Antibody Variants Against a Bradyrhizobium Ferredoxin

The target is the ferredoxin subunit of the naphthalene 1,2-dioxygenase system from Bradyrhizobium: MTDQGTWHDAAALSALSEGEPYGIEIGHHHIALYRVGNEYYATSNICTHAEALLSDGMLDGCEIECPLHMGRFDIRTGEALSSPVEIDIQTYPVRAAGDRLEVCLPA

The starting binder is an antibody Fv: VH: QVQLVESGGGVVQPGRSLRLSCAASGFTFKYYSLHWVRQTTGKGLEWVAIIRPDENQKYYADSVKGRLTISRDNSKNTLYLQMNSLRVEDTALYYCARRYYGRSPTEYFSWIWGQGTMVTVSS VL: DIQMTQSPSTLSASVGDRVTITCRASQSISKFLAWYQQKPGKAPNLLIYKASKLQSGVPSRFSGSGSGTEFTLTISSLQPDDFATYYCQQQYELYTFGQGTRVEIK

Predicted structure:
């Protein structure tokens, strides 16, 4: 079964700074983009514990910390890593297409 | 490759001070939290302190609050532990540590450790 | 700080034995508990994370269970490579290790 999502243009690769989360909106989706070294990742931008944007949080390696209550998620898998977050966050596949990052979102 | 190299350990009397250093290489130091962890045969592993990337957010284990101070110099890629009012129970091998993500997204976070520097507090 | 208490402190076992190590937290830590294996002179290696999930590359004879305050690491059939010291670590709020369990050859 292939992924049921479609690929969307997300950002210029040059707009993504190492260690600095970057928030975007595509349709109704709120997406946080991340760069760690030469790797890119995407998650939902909405913290599962409280209404806060992960793009306003602190990226610590591959751990994104929610700015409101400092719960942490693994940006690679979406797994909740610490209190107070207990519900995993949605992740999305990404790919480089030329000088752009694309993200795969559900239909 | 990621490397963490501790130094500054030694033998000291109770009540004295030491400063430990950890030289880091192989990663962009300023984007990672750094930790001190210590180990003894009696207590095993004990997490000691964390300093976050922004240099100002520091947290300590209860056993060391007020006596040990973590700091970092992002321009020198160096982590420090200032150890004051040392007690016999502070005797341990002190490790500098960073969270480790593995090469695959299916690997959960673990730790990268240095080789440790020994601190012995005895009269 | 959250206290983590392991039992037993030392365990003697033979190859092929089923080994069980327990870890108790002083307050609920949900499922944010990891298990590590450490051999002398080596760094600890992650075995189990989030109480029951097996780290990549770890043999399936290792398993973990529990949530809240009580957790168990099980080795279903002890192998020669498994004689080591095992630590639990809560990751719920900062970090706290248990004091360790040394598994020795009988």
């Amino acid at each position: 079964m292939t992924d049921q999502g479609t690929w969307h243009d997300a950002a210029a690769l040059s707009a993504l700074s190492e260690g600095e989360p970057y928030g975007i909106e595509i349709g109704h989706h709120h997406i946080a983009l991340y760069r760690v070294g030469n790797e890119y990742y995407a998650t939902s931008n909405i913290c599962t514990h409280a209404e806060a944007l992960l793009s306003d949080g602190m990226l610590d390696g591959c751990e994104i910390e929610c700015p409101l209550h400092m719960g942490r998620f693994d940006i690679r898998t979406g797994e909740a890593l610490s209190s107070p977050v207990e519900i995993d966050i949605q992740t999305y596949p990404v790919r480089a297409a030329g000088d752009r990052l694309e993200v795969c979102l559900p239909a | 490759q990621v490397q963490l190299v501790e130094s500054g350990g030694g033998v000291v009397q109770p009540g004295r001070s030491l400063r430990l250093s950890c030289a880091a290489s192989g990663f962009t130091f300023k984007y990672y939290s750094l930790h001190w962890v210590r180990q003894t045969t009696g207590k095993g592993l004990e997490w000691v302190a964390i300093i976050r990337p922004d240099e100002n957010q520091k947290y300590y284990a209860d056993s060391v609050k007020g006596r040990l101070t973590i700091s970092r110099d992002n321009s020198k890629n160096t982590l420090y532990l200032q150890m004051n009012s040392l007690r016999v129970e502070d005797t341990a091998l002190y490790y500098c540590a960073r969270r480790y993500y593995g090469r695959s997204p299916t690997e959960y976070f673990s730790w990268i450790w240095g080789q440790g520097t020994m601190v012995t507090v005895s009269s | 700080d959250i206290q983590m208490t392991q039992s037993p402190s030392t365990l003697s076992a033979s190859v092929g034995d089923r080994v069980t190590i327990t870890c108790r937290a002083s307050q609920s830590i949900s499922k944010f508990l990891a298990w590590y294996q450490q051999k002398p002179g080596k760094a600890p290696n992650l075995l189990i994370y989030k109480a029951s999930k097996l780290q990549s590359g770890v043999p399936s004879r290792f398993s973990g269970s529990g949530s809240g305050t009580e957790f168990t690491l099980t080795i279903s059939s002890l192998q020669p490579d498994d004689f080591a010291t095992y630590y639990c670590q809560q990751q719920y709020e900062l970090y706290t290790f248990g004091q360790g369990t040394r598994v020795e050859i009988k």

The site comprises the target's Glu18 and Gly19, the strands and turn from Met58 to Glu65, and a mostly loop stretch from Arg72 to Asp88. It is rich in acidic side chains. Binder residues are marked VH or VL, and unmarked residues belong to the target. Numbering is sequential along each chain. Binding has not been measured; all structures and outcomes here are computed predictions.

Q: Would the VH Gln57→Ile variant be expected to bind less well than the starting design?

A: No, comparable binding is predicted. Either side chain at this CDR-H2 position only grazes Met58, so there seems little to gain or lose. The starting design remains the running best.

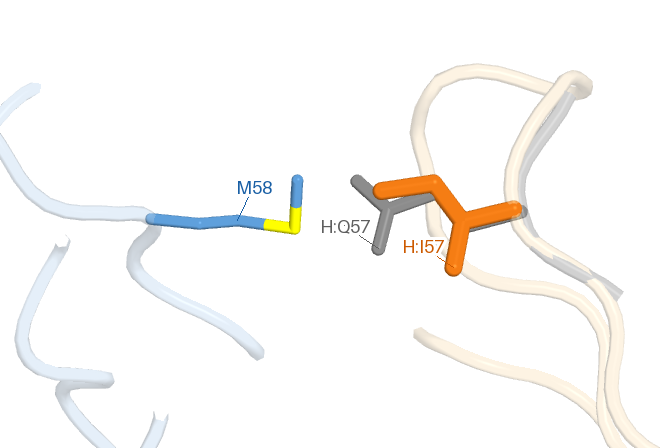
VH Gln57→Ile beside Met58, with the old side chain gray, the new one orange and the target blue. Only one of the repeated predictions is pictured each time, with dashes for its possible hydrogen bonds; only those that persist from model to model count as bonds in the text.

Q: Say what VL Lys53→Arg does to the interaction with the target.

A: Nothing notable; the predicted interaction holds. Both side chains are positive and form a salt bridge from CDR-L2 to Glu79. Lysine stays.

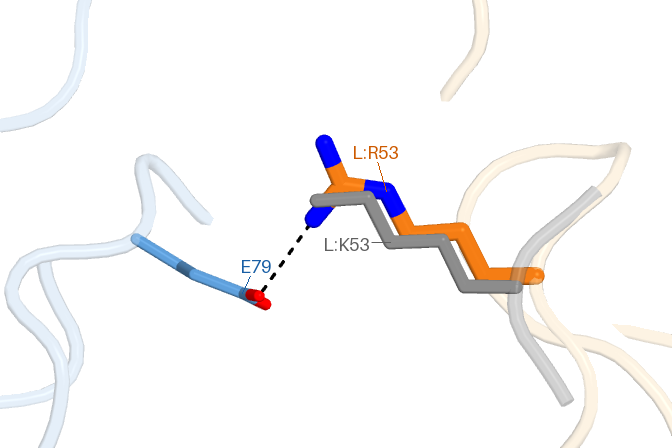
VL Lys53→Arg with Glu79.

Q: Is VL Tyr92→Leu worth making?

A: Probably not; binding is predicted to fall sharply. The CDR-L3 tyrosine rests against Ser83 and hydrogen-bonds to it through the backbone. With leucine, the binder cannot be placed reliably on the target. The ring may help position the loop, and it is retained.

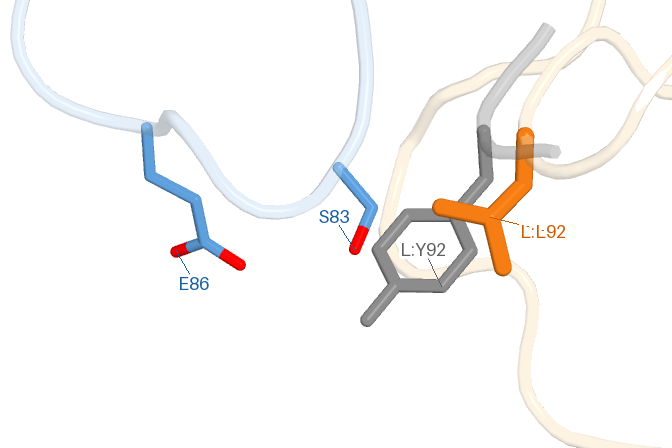
VL Tyr92→Leu with Ser83 and Glu86.

Q: Would the VL Phe32→Asn variant be expected to bind less well than the running best?

A: Yes, much weaker binding is predicted. The CDR-L1 phenylalanine lies across Ala80, Leu81, Ser82 and Glu86, whereas the variant has no dependable bound arrangement. Small, polar asparagine probably cannot replace that broad surface, and the change is dropped.

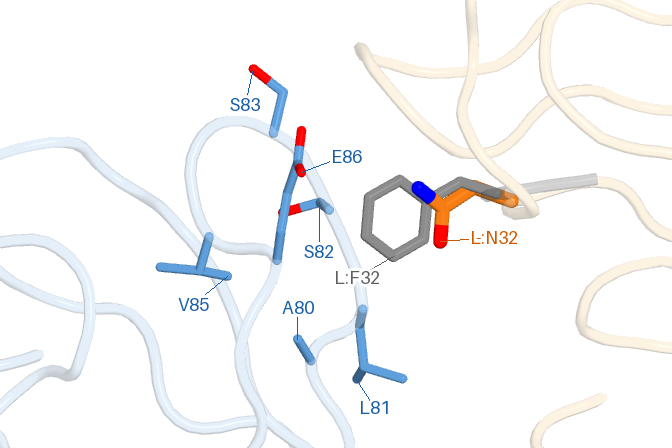
VL Phe32→Asn with target loop residues including Ala80, Leu81, Ser82 and Glu86.

Q: Say what VH Arg99→Lys does to the interaction.

A: It tightens the predicted interaction, giving a new running best. Lysine keeps the CDR-H3 salt bridge to Glu63 and also nestles against that residue. The slimmer side chain may fit better, although its charge sits near positive Arg72 and VH Tyr101 loses a backbone hydrogen bond to Arg76.

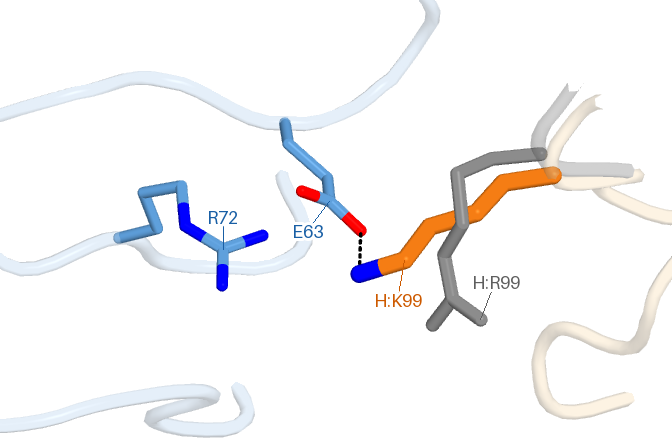
VH Arg99→Lys with Glu63 and Arg72.

Q: Consider VL Gln91→His. Is it worth it?

A: Probably not; binding is predicted to fall. The CDR-L3 glutamine only brushes Arg72, Leu81 and Ser82. Histidine adds a hydrogen bond to the Leu81 backbone, but VH Phe109 loses contact with Leu81. The rigid ring may fit this spot less well, and glutamine stays.

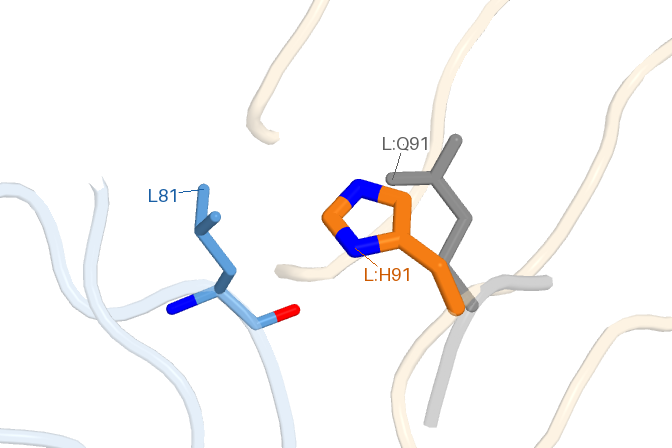
VL Gln91→His with Leu81.

Q: Would weaker binding be expected from VH Ser33→Arg?

A: Yes, far weaker binding is predicted. This CDR-H1 serine hydrogen-bonds to Asp60 through both backbone and side chain. Arginine offers a complementary charge, yet no reliable complex emerges, perhaps because it is too bulky. Serine is kept.

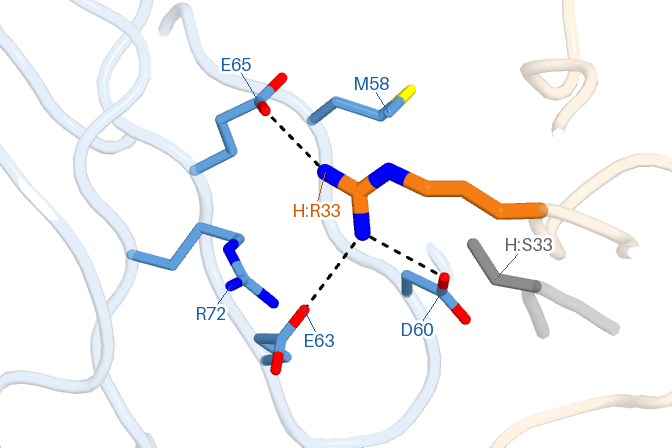
VH Ser33→Arg with Met58, Asp60, Glu63, Glu65 and Arg72.

Q: Say what VL Tyr92→Trp does to the interaction.

A: It tightens the modelled interaction and joins VH Lys99 in the running best. Tryptophan preserves the backbone hydrogen bonds to Ser83 and extends the packing to Ser82, Pro84 and Glu86, while VL Phe32 gains contact with Ala80. This wider coverage apparently outweighs VH Thr28 losing its hold on Glu18.

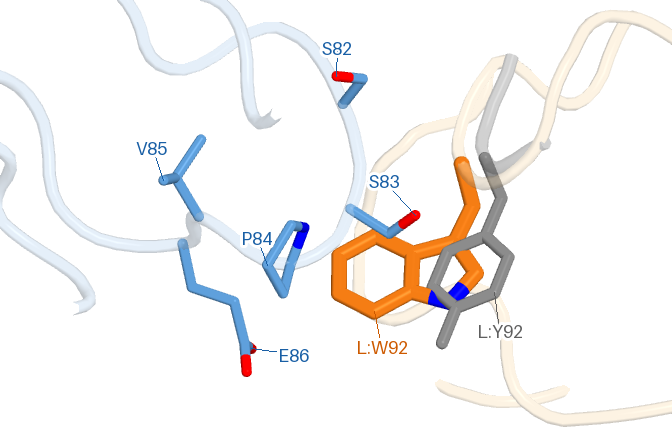
VL Tyr92→Trp with the target loop from Ser82 to Glu86.

Q: With VL Trp92 now next door, is VL Gln91→His worth making?

A: Probably not; binding is again predicted to fall, so glutamine stays. Histidine trades glancing contacts with Leu81 and Ser82 for a hydrogen bond to the Leu81 backbone. Nothing is lost elsewhere this time, so the contacts leave the decline unexplained.

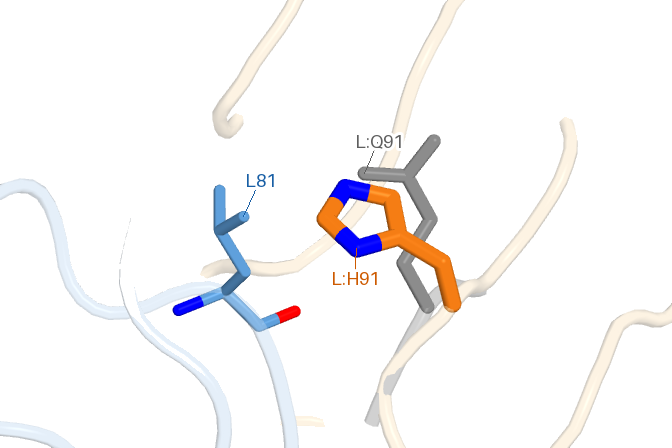
VL Gln91→His with Leu81.

Q: Would the VL Lys50→Trp variant be expected to bind less well than the running best?

A: Yes, much weaker binding is predicted, and the change is discarded. The CDR-L2 lysine forms salt bridges with Glu79 and Asp88 and a hydrogen bond to the Ala80 backbone. Uncharged tryptophan merely leans on Glu79 and Leu81, seemingly a poor exchange. VL Phe32 also loses Ser82 and Glu86, and VH Ser104 loses its backbone bond to Arg76.

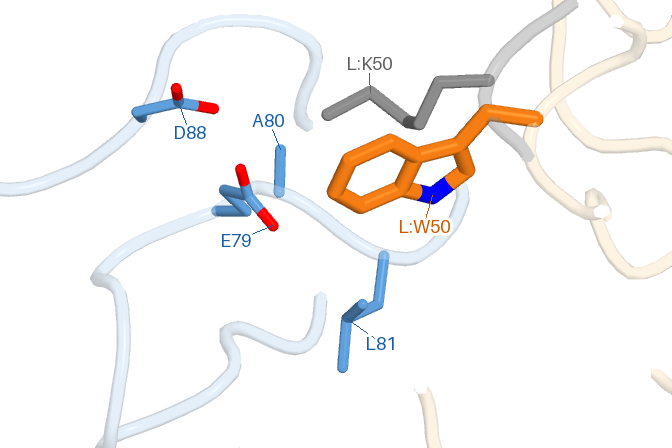
VL Lys50→Trp with Glu79, Ala80, Leu81 and Asp88.

Q: Say what VL Lys50→Asn does to the interaction.

A: It loosens the predicted interaction, so lysine stays. Asparagine scarcely reaches Glu79 and Ala80, and the salt bridges vanish. VH Phe109 also loses Leu81, and VL Phe32 loses Ser82. Since both large and small neutral replacements fare worse, this acidic patch probably calls for a positive charge.

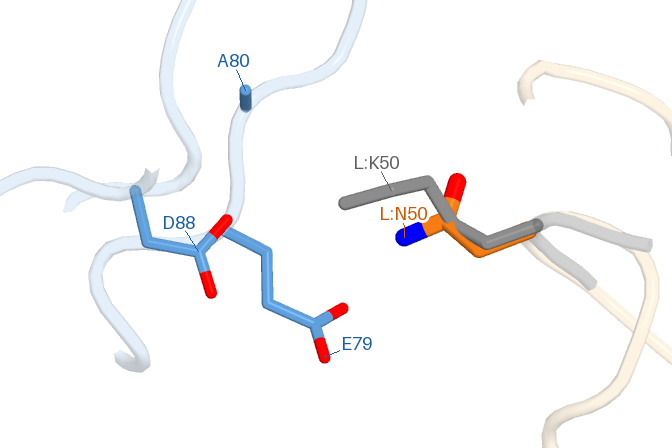
VL Lys50→Asn with Glu79, Ala80 and Asp88.

Q: Is VH Ser104→Gln worthwhile?

A: Not for binding; no change is expected. This CDR-H3 position hydrogen-bonds to Arg76 through its backbone, which either residue can supply. VH Tyr101 loses contact with Gly61 at no evident cost. Serine remains.

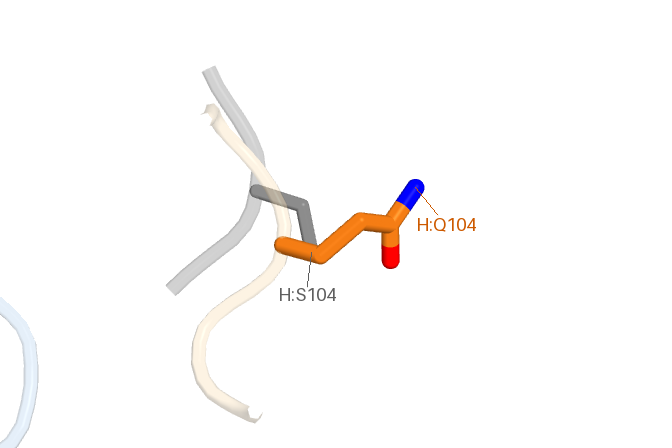
VH Ser104→Gln, with no target residue near enough to draw.

Q: Would weaker binding be expected from VL Trp92→His?

A: Yes, far weaker binding is predicted, and tryptophan is kept. Histidine hydrogen-bonds to Ser83 but gives up the backbone bonds and broad packing. Other contacts shift too: VH Thr28 regains Glu18, VH Arg52 leaves Met58, and VL Phe32 swaps Ala80 for Ser83. Taken with the leucine variant, this suggests the position needs a large aromatic ring.

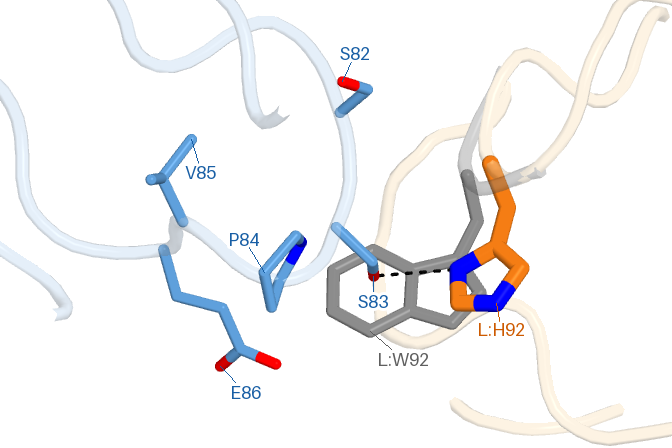
VL Trp92→His with the target loop from Ser82 to Glu86.

Q: Say what VH Arg52→Tyr does to the interaction.

A: Nothing notable; the modelled interaction holds, and arginine stays. Both residues lie against Met58 from CDR-H2. Tyrosine replaces the salt bridges to Asp60 and Glu65 with a hydrogen bond to Glu65, but also removes a positive charge near Arg72. These effects, along with shifted hydrogen bonds at Glu18 and Arg76, may cancel.

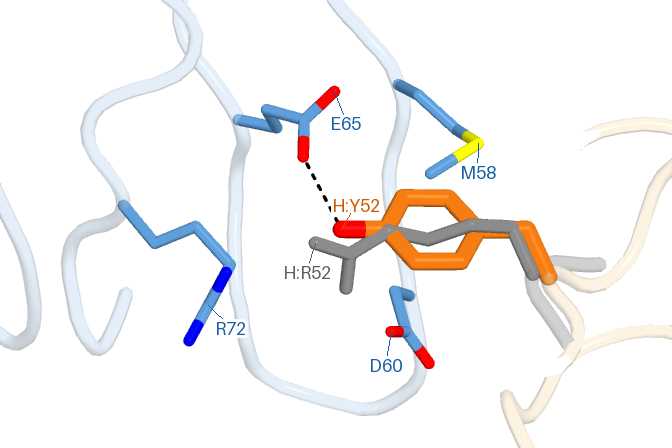
VH Arg52→Tyr with Met58, Asp60, Glu65 and Arg72.

Q: Consider VH Arg103→Val. Is it worth it?

A: Not for binding; no change is expected. Neither residue makes lasting contact with the target from this CDR-H3 position, which likely explains the indifference. Arginine remains.

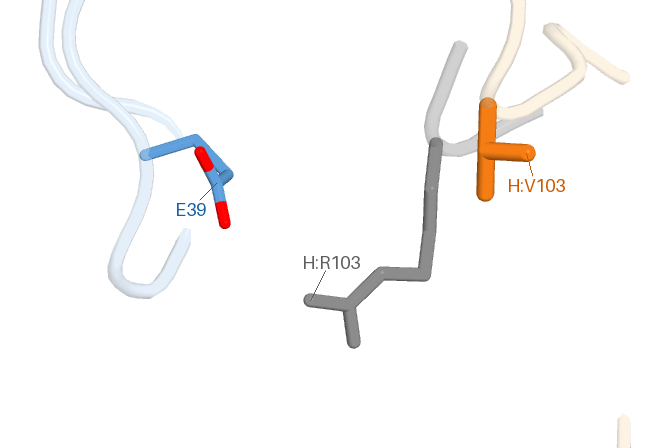
VH Arg103→Val with Glu39.

Q: Would the VH Phe109→Pro variant be expected to bind less well than the running best?

A: No; better binding is predicted, and the change is kept. Both residues contact Leu81 from CDR-H3. Elsewhere, VH Tyr108 gains packing with Glu79 and VL Lys50 with Ala80, while VH Lys99 loses its packing with Glu63. A backbone bond to Arg76 passes from VH Gly102 to VH Tyr101. Proline restricts the backbone, so it may help by reshaping the loop.

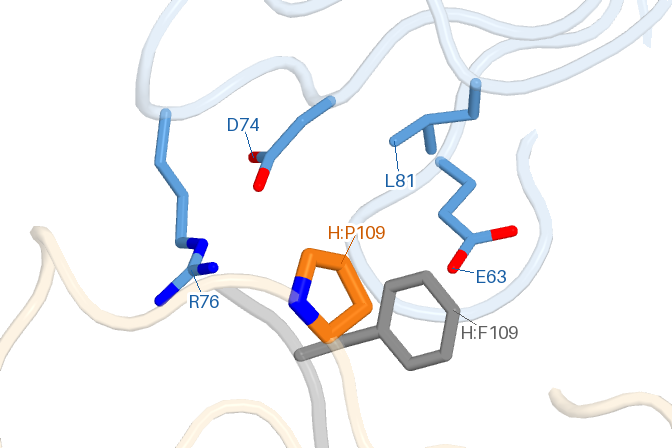
VH Phe109→Pro with Glu63, Asp74, Arg76 and Leu81.

The best design overall carries VH Arg99→Lys + VH Phe109→Pro + VL Tyr92→Trp. Its interface is modelled with confidence, and it is predicted to bind far better than the start.

Final sequence: VH: QVQLVESGGGVVQPGRSLRLSCAASGFTFKYYSLHWVRQTTGKGLEWVAIIRPDENQKYYADSVKGRLTISRDNSKNTLYLQMNSLRVEDTALYYCARKYYGRSPTEYPSWIWGQGTMVTVSS VL: DIQMTQSPSTLSASVGDRVTITCRASQSISKFLAWYQQKPGKAPNLLIYKASKLQSGVPSRFSGSGSGTEFTLTISSLQPDDFATYYCQQQWELYTFGQGTRVEIK

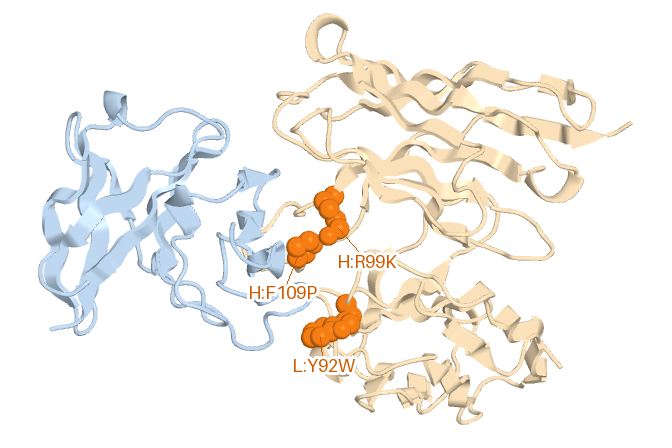
The final complex, with the target pale blue, the binder pale orange and the changed side chains as orange spheres.

Against this target, the predictions favor aromatic coverage of the loop from Ala80 to Glu86, with phenylalanine at VL 32 and tryptophan at VL 92. They favor lysine at VL 50, facing Glu79 and Asp88, and at VH 99, facing Glu63. Small, hydrogen-bonding serine suits VH 33 beside Asp60, and proline suits VH 109. VH 52, 57, 103 and 104 and VL 53 tolerate the replacements tried, without gain. The changes to avoid, by these predictions, are neutral residues at VL 50, smaller side chains at VL 32 or 92, bulky arginine at VH 33 and histidine at VL 91.